Nanobody mutants against a Ferroplasma HEPN protein

Target, the HEPN protein from Ferroplasma: MSFSEAEILKKRANDFLEEGAHLIDIKKYDLAIFNLDQYCELILKYKILTKLGFYLDTHSLKELINKLSEFDDNIKDLVNNEKDLLYIGRLTDAYISARYMPFEFDEKETKNVYKFIVEVFNRYVNRI

Starting nanobody, numbered sequentially along the chain: EVQLVESGGGLVQAGGSLRLSCVASGIKISGSPLAWYRQPPGNERDWVATIQSSLIFYADSVKGRFTVSRDNAKNTLYLQMNSLEPEDTATYYCWDNRNEIWGQGTLVTVSS

The two are predicted to dock like this:
């Protein structure tokens, strides 16, 4: 997979983060969480591709984090910290359960997920 | 080329106020997800605040004391810092998540 293909992953990831924030603003919380999960998934895949040299085809954020920890073990904190792991699981559940939605996410939960991403998740990913 | 340039840092007494500026070029801040980070002496960079769309989020340690705003005509992001404490001493950075660009930083020192 070429460098330009990796940059497509990064661009798409950032599009999902931006759309997630917009969806929060217009109160479409279920769609917002889905977009936020896609950001996390694609940005991790981007880092794995650029740092480890291959594309890992999974939707499990935990699996992606564990693989990327082979390059930078600090990111393992996201799955070892009990509170962080709950957010990681919540995001993965939103993707996995998308076919069976109509579950409602409320404003507070969705904003907390966004805050987790910009405060905690990105802190680890941006170092890589 | 995308550039972010911070300014407005300095020495201030505890309880005082400062306003930081981040002037962007090569992007328009009106559509960009932008953030403020700070790096206390001898520590890692910590997230301070994010602005994206109409949403603004703050770290718990600064909530109620710091305010983010932007001026789209000047392509400038601001951080108004009130009720400063010695623990706020840090180099403050502007961050563009989309392009993965940091500014060069502006030092804020809060003396007791």
């Amino acid at each position: 997979m070429s460098f330009s293909e990796a940059e497509i992953l990064k661009k798409r990831a950032n599009d999902f983060l931006e759309e997630g924030a917009h969806l929060i603003d217009i109160k479409k919380y279920d769609l917002a969480i889905f977009n936020l999960d896609q950001y996390c998934e694609l940005i991790l895949k981007y880092k794995i591709l650029t740092k480890l040299g291959f594309y890992l085809d999974t939707h499990s954020l935990k699996e992606l984090i564990n693989k990327l920890s082979e390059f930078d073990d600090n990111i393992k904190d996201l799955v070892n910290n009990e509170k962080d792991l709950l957010y990681i699981g919540r995001l993965t559940d939103a993707y996995i359960s998308a076919r069976y939605m109509p579950f409602e996410f409320d404003e507070k939960e969705t904003k907390n997920v966004y805050k987790f991403i910009v405060e905690v998740f990105n802190r680890y990913v941006n170092r890589i | 080329e995308v550039q972010l340039v911070e300014s407005g840092g300095g020495l201030v007494q505890a309880g005082g106020s400062l306003r930081l500026s981040c002037v962007a070029s090569g992007i328009k801040i009106s559509g960009s997800p932008l953030a403020w980070y700070r790096q206390p002496p001898g520590n890692e960079r910590d997230w301070v605040a994010t602005i994206q769309s109409s949403l603004i989020f703050y770290a718990d340690s600064v909530k109620g004391r710091f305010t983010v705003s932007r001026d789209n005509a000047k392509n400038t992001l601001y951080l108004q810092m009130n009720s400063l404490e010695p623990e706020d001493t840090a180099t403050y950075y502007c961050w563009d998540n989309r392009n993965e660009i940091w500014g060069q930083g502006t030092l804020v020192t809060v003396s007791s």

All structures and binding outcomes here are computer predictions, and none has been measured.

Mutant 1. With Ser30→Lys in the nanobody's CDR1, predicted binding is essentially unchanged. Neither serine nor lysine keeps in contact with the target, so the added charge has no evident partner. Binder Gln52 loses a hydrogen bond to the backbone of target Leu17, at no apparent cost. The starting design remains the parent sequence.

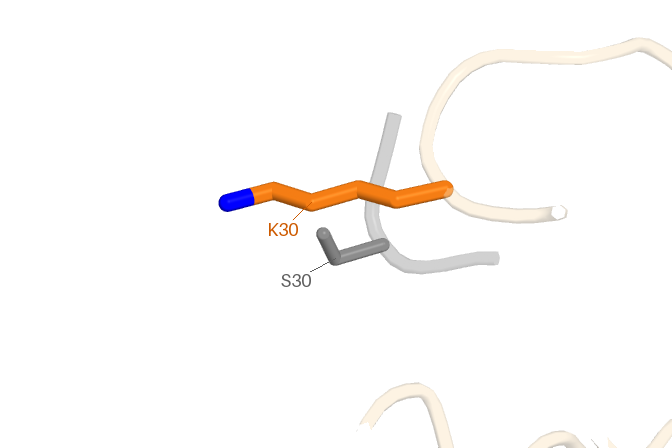
Ser30→Lys, with no target residue near enough to draw; in the close-ups, old side chains are gray, new ones orange and target residues blue. The close-ups each come from a single predicted structure, whose polar contacts are dashed; some don't hold up in repeat predictions, and the text doesn't count them.

Mutant 2. Pro33→Ile in CDR1 is predicted to be severely damaging. The proline rests against target Glu18, whereas the mutant cannot be placed on the target with confidence. A bulkier, branched side chain may not fit this close to the target helix, though that is only an inference. The mutation is dropped.

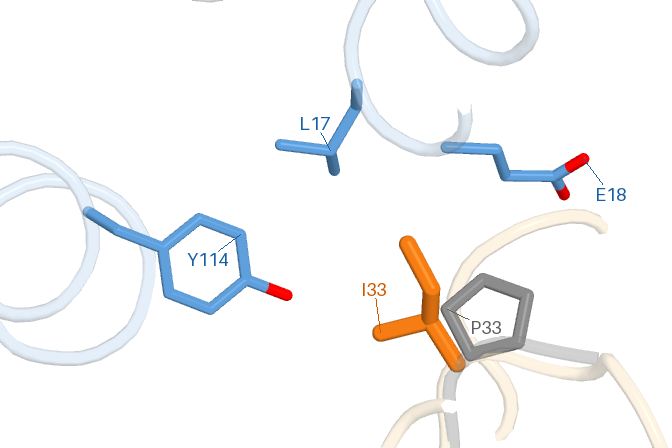
Pro33→Ile beside target Leu17, Glu18 and Tyr114.

Mutant 3. Ser54→Pro + Leu55→Ile + Arg98→Asn is predicted to weaken binding. In the parent's CDR2, Ser54 hydrogen-bonds to target Asp25 and Leu55 lies against target Ala21 and Ile24. In CDR3, Arg98 contacts target Asn14 and forms salt bridges with Asp15 and Glu18. Proline lacks serine's hydroxyl and asparagine lacks arginine's charge, so either could be costly. With no reliable model of the complex, the three mutations cannot be separated, and none is kept.

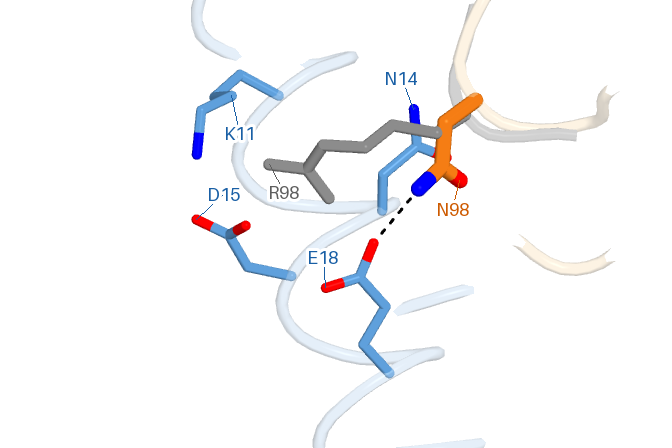
Arg98→Asn with target Lys11, Asn14, Asp15 and Glu18.

Mutant 4. Predicted affinity is far lower for Gly31→Lys + Gln52→Trp + Trp95→Gln. Binder Gln52 in CDR2 normally sits among target Leu17, Glu18, Ala21 and Tyr114, hydrogen-bonding to the Leu17 backbone and to Tyr114. Gly31 in CDR1 only grazes target Glu18, and Trp95 in CDR3 leans on target Asn126. Tryptophan could crowd the glutamine's site, but the mutant's position is uncertain and the other mutations may contribute. The parent sequence stands.

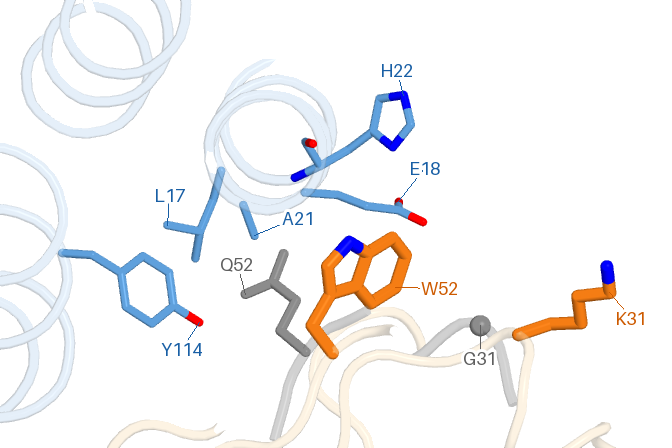
Gln52→Trp and Gly31→Lys with target Leu17, Glu18, Ala21, His22 and Tyr114.

Mutant 5. The modelled interaction gets much weaker with Gly31→Asn + Thr50→Ile + Ser54→Lys. In the parent, Thr50 of CDR2 meets target Val118, Ser54 bonds to target Asp25, and Gly31 lies at the edge of target Glu18. Each replacement is larger, so crowding is plausible, but no dependable bound structure emerges to show which matters. The set is discarded.

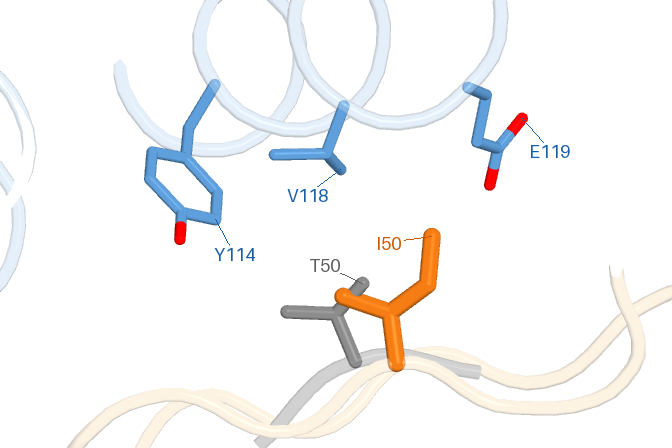
Thr50→Ile with target Tyr114, Val118 and Glu119.

Mutant 6. Trp95→Tyr in CDR3 is predicted to be tolerated, with no clear gain. The smaller ring loses tryptophan's contact with target Asn126, and the interface shifts. Binder Gln52 trades its hydrogen bonds to target Leu17 and Tyr114 for one to the Glu18 backbone, while framework Asp60 approaches the like-charged target Glu119. The tryptophan's contact appears dispensable, but the parent sequence is retained.

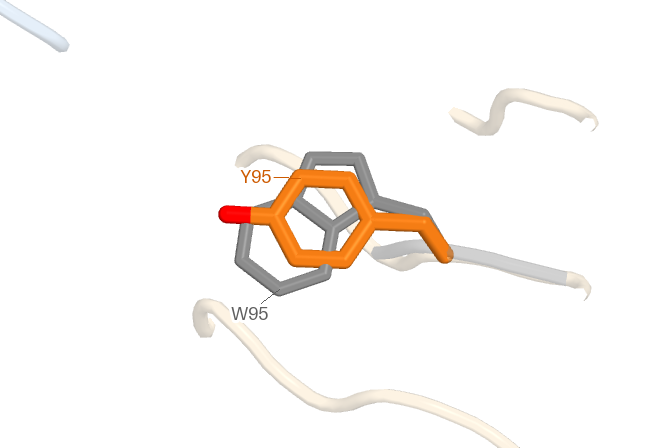
Trp95→Tyr, with the old binder laid onto the new pose and no target residue close enough to draw.

Mutant 7. Leu55→Arg in CDR2 is predicted to weaken binding sharply. Leucine covers target Ala21 and Ile24, a nonpolar patch well suited to its hydrocarbon side chain. The arginine mutant finds no convincing placement, probably because a long, charged group is a poor substitute on that surface. Leucine stays.

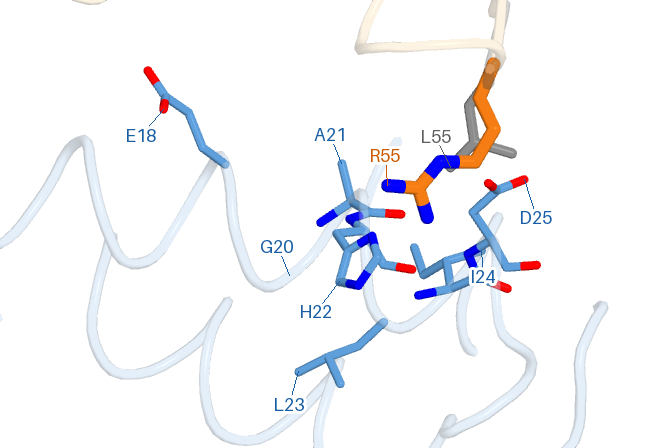
Leu55→Arg, laid onto the earlier design's pose, near target Ala21, His22, Ile24 and Asp25.

Mutant 8. For Ser32→Asn + Ser53→His + Ser54→Lys, predicted binding is improved. In CDR2, His53 reaches target Glu18, where serine had no lasting contact. Lys54 lies against target Asp25 in place of serine's hydrogen bond; the charges are complementary, although no salt bridge is modelled. Position 32 in CDR1 makes no stable contact before or after. Binder Leu55 also gains target Tyr114, and Pro33 gains Leu17. Broader coverage may explain the result, but no single mutation can be credited. Lys54 was also in mutant 5, so it is evidently acceptable in some combinations. This mutant becomes the parent sequence.

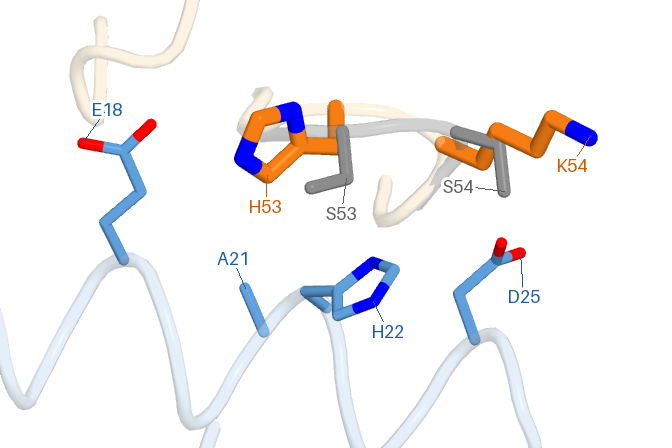
Ser53→His and Ser54→Lys with target Glu18, Ala21, His22 and Asp25.

Mutant 9. Leu55→Asn gives a much lower predicted affinity. Binder Leu55 now spans target Ala21, Ile24 and Tyr114, and with asparagine the complex is no longer modelled reliably. Since a small neutral amide fares badly, as arginine did, the likely problem is the loss of leucine's nonpolar surface more than added size or charge. The mutation is not kept.

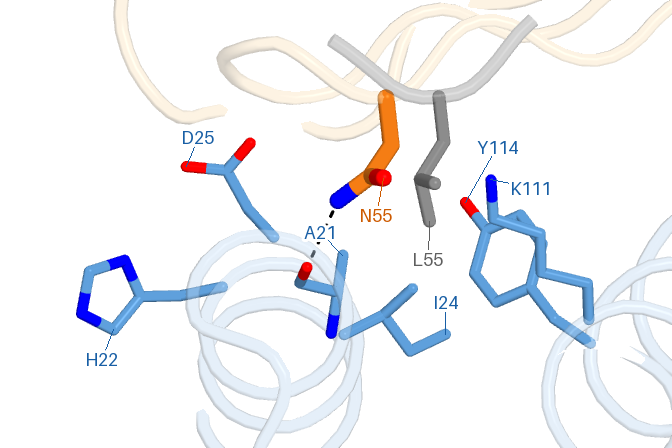
Leu55→Asn with target Ala21, Ile24, Asp25, Lys111 and Tyr114.

Mutant 10. Phe57→Val in CDR2 is predicted to be highly advantageous. Phenylalanine touches target Lys111, Tyr114 and Lys115, and valine keeps only Tyr114 and Lys115. Nearby, binder His53 gains a hydrogen bond to the backbone of target Glu18 and a contact with His22, while the backbone of binder Lys54 bonds to target Asp25. Some CDR3 contacts with target Lys10, Asn14 and Asn126 lapse. The smaller side chain may let CDR2 settle more closely against the target, outweighing those losses. Val57 joins the parent sequence.

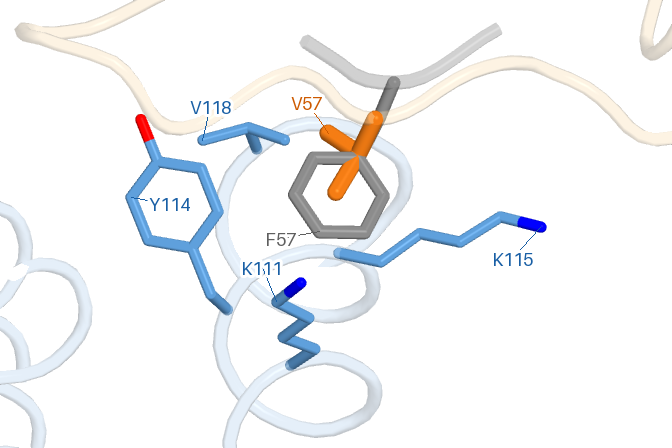
Phe57→Val with target Lys111, Tyr114, Lys115 and Val118.

Mutant 11. With Gly31→Leu in CDR1, the modelled interaction gets weaker. Both residues merely brush target Glu18, so the contacts do not explain the result. Glycine may permit a loop shape that other residues disfavor, which would also be consistent with mutants 4 and 5. Glycine is retained.

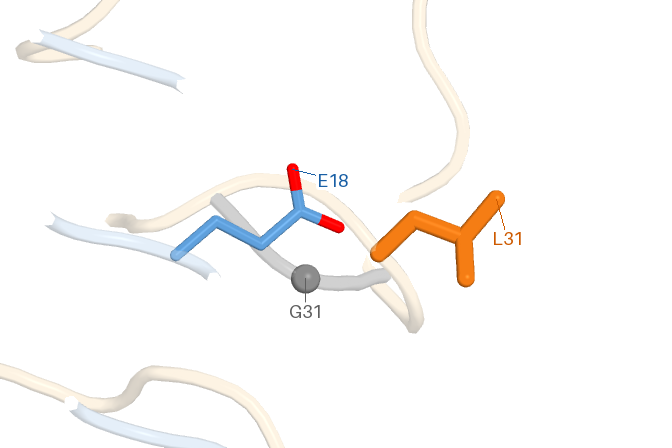
Gly31→Leu beside target Glu18.

Mutant 12. Asn97→Arg in CDR3 leaves predicted binding greatly reduced. Asparagine hydrogen-bonds to target Asn126, whereas arginine lies against target Leu17, a nonpolar partner that cannot offset its charge. Binder Gln52 loses its contact with that leucine and its hydrogen bond to target Tyr114, and Thr50 moves from target Val118 to Tyr114. The long side chain seems to disturb the center of the interface, and the few new contacts do not compensate. The parent sequence is unchanged.

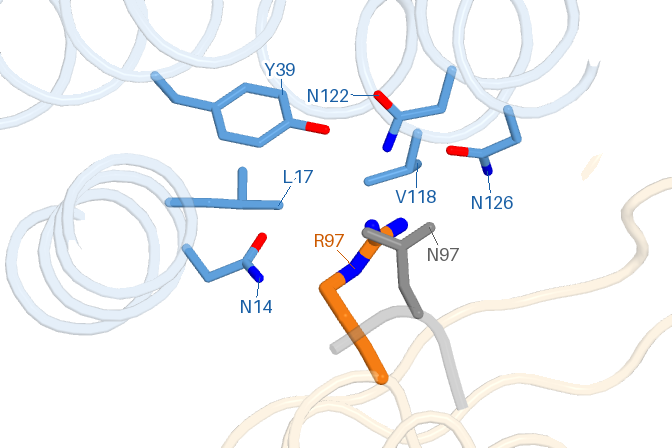
Asn97→Arg with target Asn14, Leu17, Tyr39, Val118, Asn122 and Asn126.

Mutant 13. Tyr58→Phe in CDR2 makes no real difference to predicted affinity. This residue hydrogen-bonds to target Lys115 through its own backbone, so the bond survives removal of the hydroxyl. Binder Trp95 regains target Asn126 without evident benefit. The parent sequence keeps tyrosine.

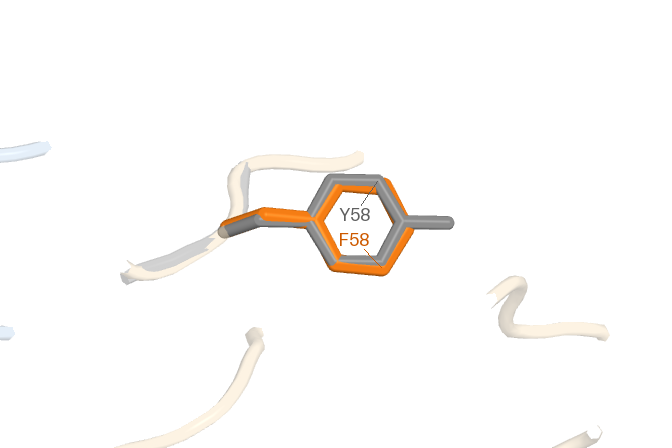
Tyr58→Phe, with no target residue within drawing distance.

Mutant 14. Thr50→Ser + Leu55→Gln + Tyr58→Phe, all in CDR2, is predicted to be very damaging. Ser50 still meets target Val118. Gln55 still lies against target Ala21, Ile24 and Tyr114 and bonds to Asp25, but loses Lys111. Phe58 loses the backbone hydrogen bond to target Lys115, and binder Gln52 loses its hold on target Leu17 and Tyr114. Phe58 was tolerated alone, and the earlier polar replacements at 55 make glutamine the main suspect, though Ser50 may contribute. Occupying leucine's site is apparently not enough without its chemistry. None of these is carried forward.

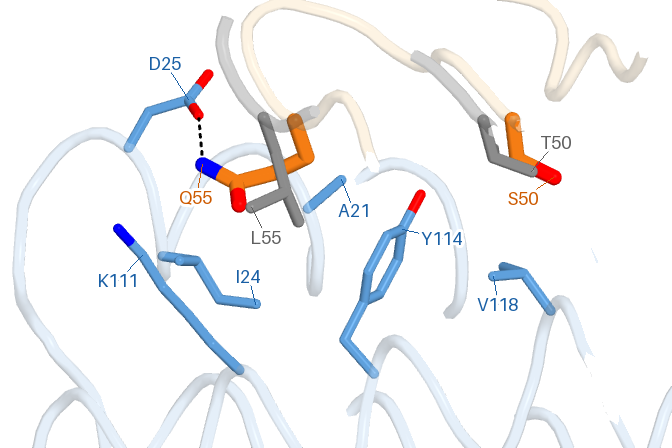
Leu55→Gln and Thr50→Ser with target Ala21, Ile24, Asp25, Lys111, Tyr114 and Val118.

Mutant 15. Predicted affinity falls steeply with Tyr58→Pro + Asn97→Arg + Arg98→Leu. The mutant has no trustworthy placement, so any explanation rests on the parent's contacts. Proline lacks a backbone NH and could upset the bond to target Lys115. Arg97 replaces the asparagine bonded to target Asn126 and was already strongly unfavorable alone. Leu98 cannot form arginine's salt bridges with target Asp15 and Glu18. The individual costs are unknown, and the set is dropped.

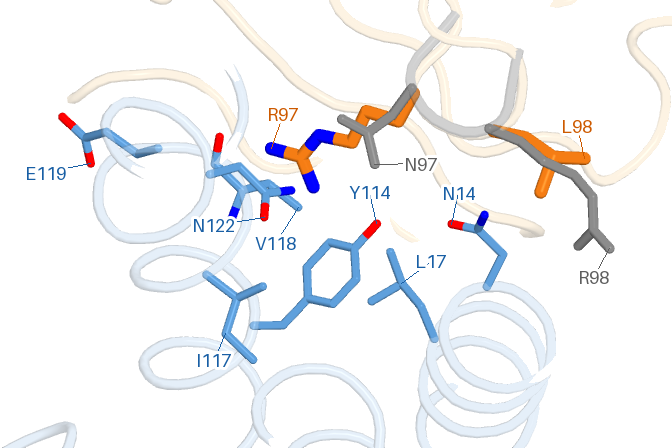
Asn97→Arg and Arg98→Leu, laid onto the earlier design's pose, with target Asn14, Leu17, Tyr114, Val118 and Asn122.

Mutant 16. Pro33→Ala in CDR1 is predicted to strengthen binding. Like proline, alanine makes only glancing contact with target Leu17 and Tyr114, and the differences lie elsewhere. Binder Thr50 gains target Tyr114, Trp95 regains target Asn126, and Asn97 bonds to target Asn14 in place of Asn126. Binder Arg98 also moves away from the like-charged target Lys11. Together with the isoleucine result, this suggests that a small residue at 33 lets its neighbors seat better. Ala33 enters the parent sequence.

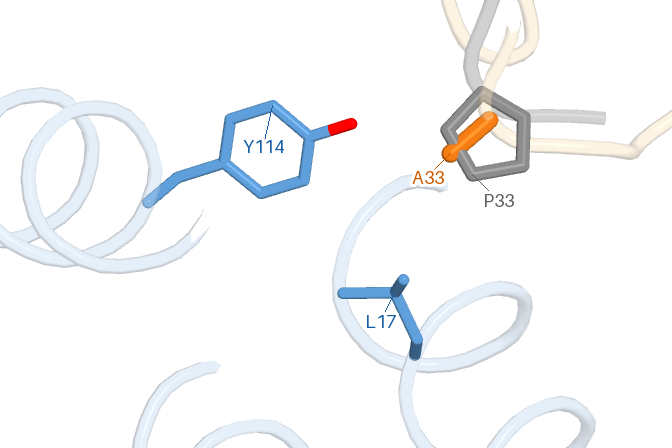
Pro33→Ala with target Leu17 and Tyr114.

Mutant 17. His53→Arg in CDR2 is predicted to be tolerated, leaving binding about level. Arginine keeps the contacts with target Glu18 and His22 and adds a salt bridge to Glu18. It gives up histidine's hydrogen bond to the Glu18 backbone and its contact with target Ala21. The gain and losses appear to cancel, and histidine stays.

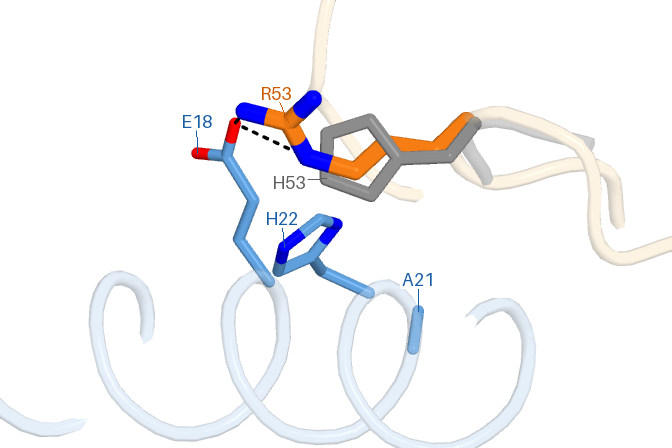
His53→Arg with target Glu18, Ala21 and His22.

The best design is mutant 16, which carries Ser32→Asn + Pro33→Ala + Ser53→His + Ser54→Lys + Phe57→Val. Its interface is modelled with confidence, and its predicted binding is much stronger than the starting nanobody's.

Final sequence: EVQLVESGGGLVQAGGSLRLSCVASGIKISGNALAWYRQPPGNERDWVATIQHKLIVYADSVKGRFTVSRDNAKNTLYLQMNSLEPEDTATYYCWDNRNEIWGQGTLVTVSS

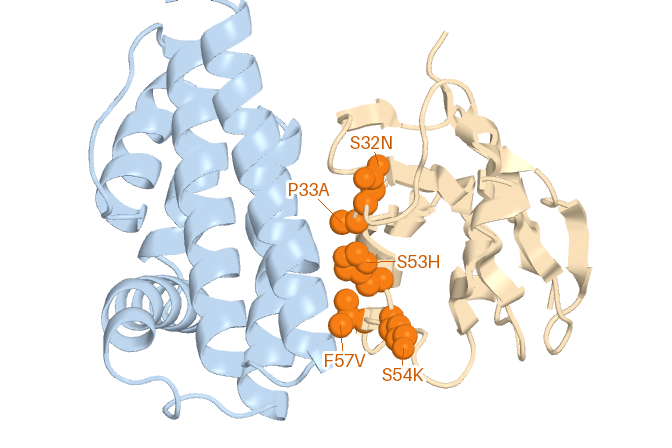
The final complex, with the target pale blue, the binder pale orange and the side chains that differ from the start as orange spheres.

The predictions favor a binder whose CDR2 fits closely against the target helices bearing Leu17 to Asp25 and Lys111 to Glu119. The clearest preferences are for nonpolar leucine at binder position 55, over target Ala21, Ile24 and Tyr114, and compact valine at 57, against Tyr114 and Lys115. Small residues are favored in CDR1, with glycine at 31 and alanine at 33. Histidine or arginine suits position 53 beside target Glu18, and lysine is accepted at 54 beside Asp25. Position 58 bonds through its backbone and takes tyrosine or phenylalanine.

In CDR3, the models favor asparagine over arginine at 97, where it finally hydrogen-bonds to target Asn14, Tyr39 and Asn122. Other retained contacts were never tested by a single mutation. Binder Gln52 bonds to target Tyr114, and Thr50 and framework Trp47 cover target Val118. Salt bridges join binder Arg98 to target Asp15 and Glu18, binder Glu100 to target Lys10 and Lys47, and binder Asp60 to target Lys115.

The predictions argue against polar or charged residues at binder position 55, added bulk at 31 or 33, a return to phenylalanine at 57, and arginine at 97.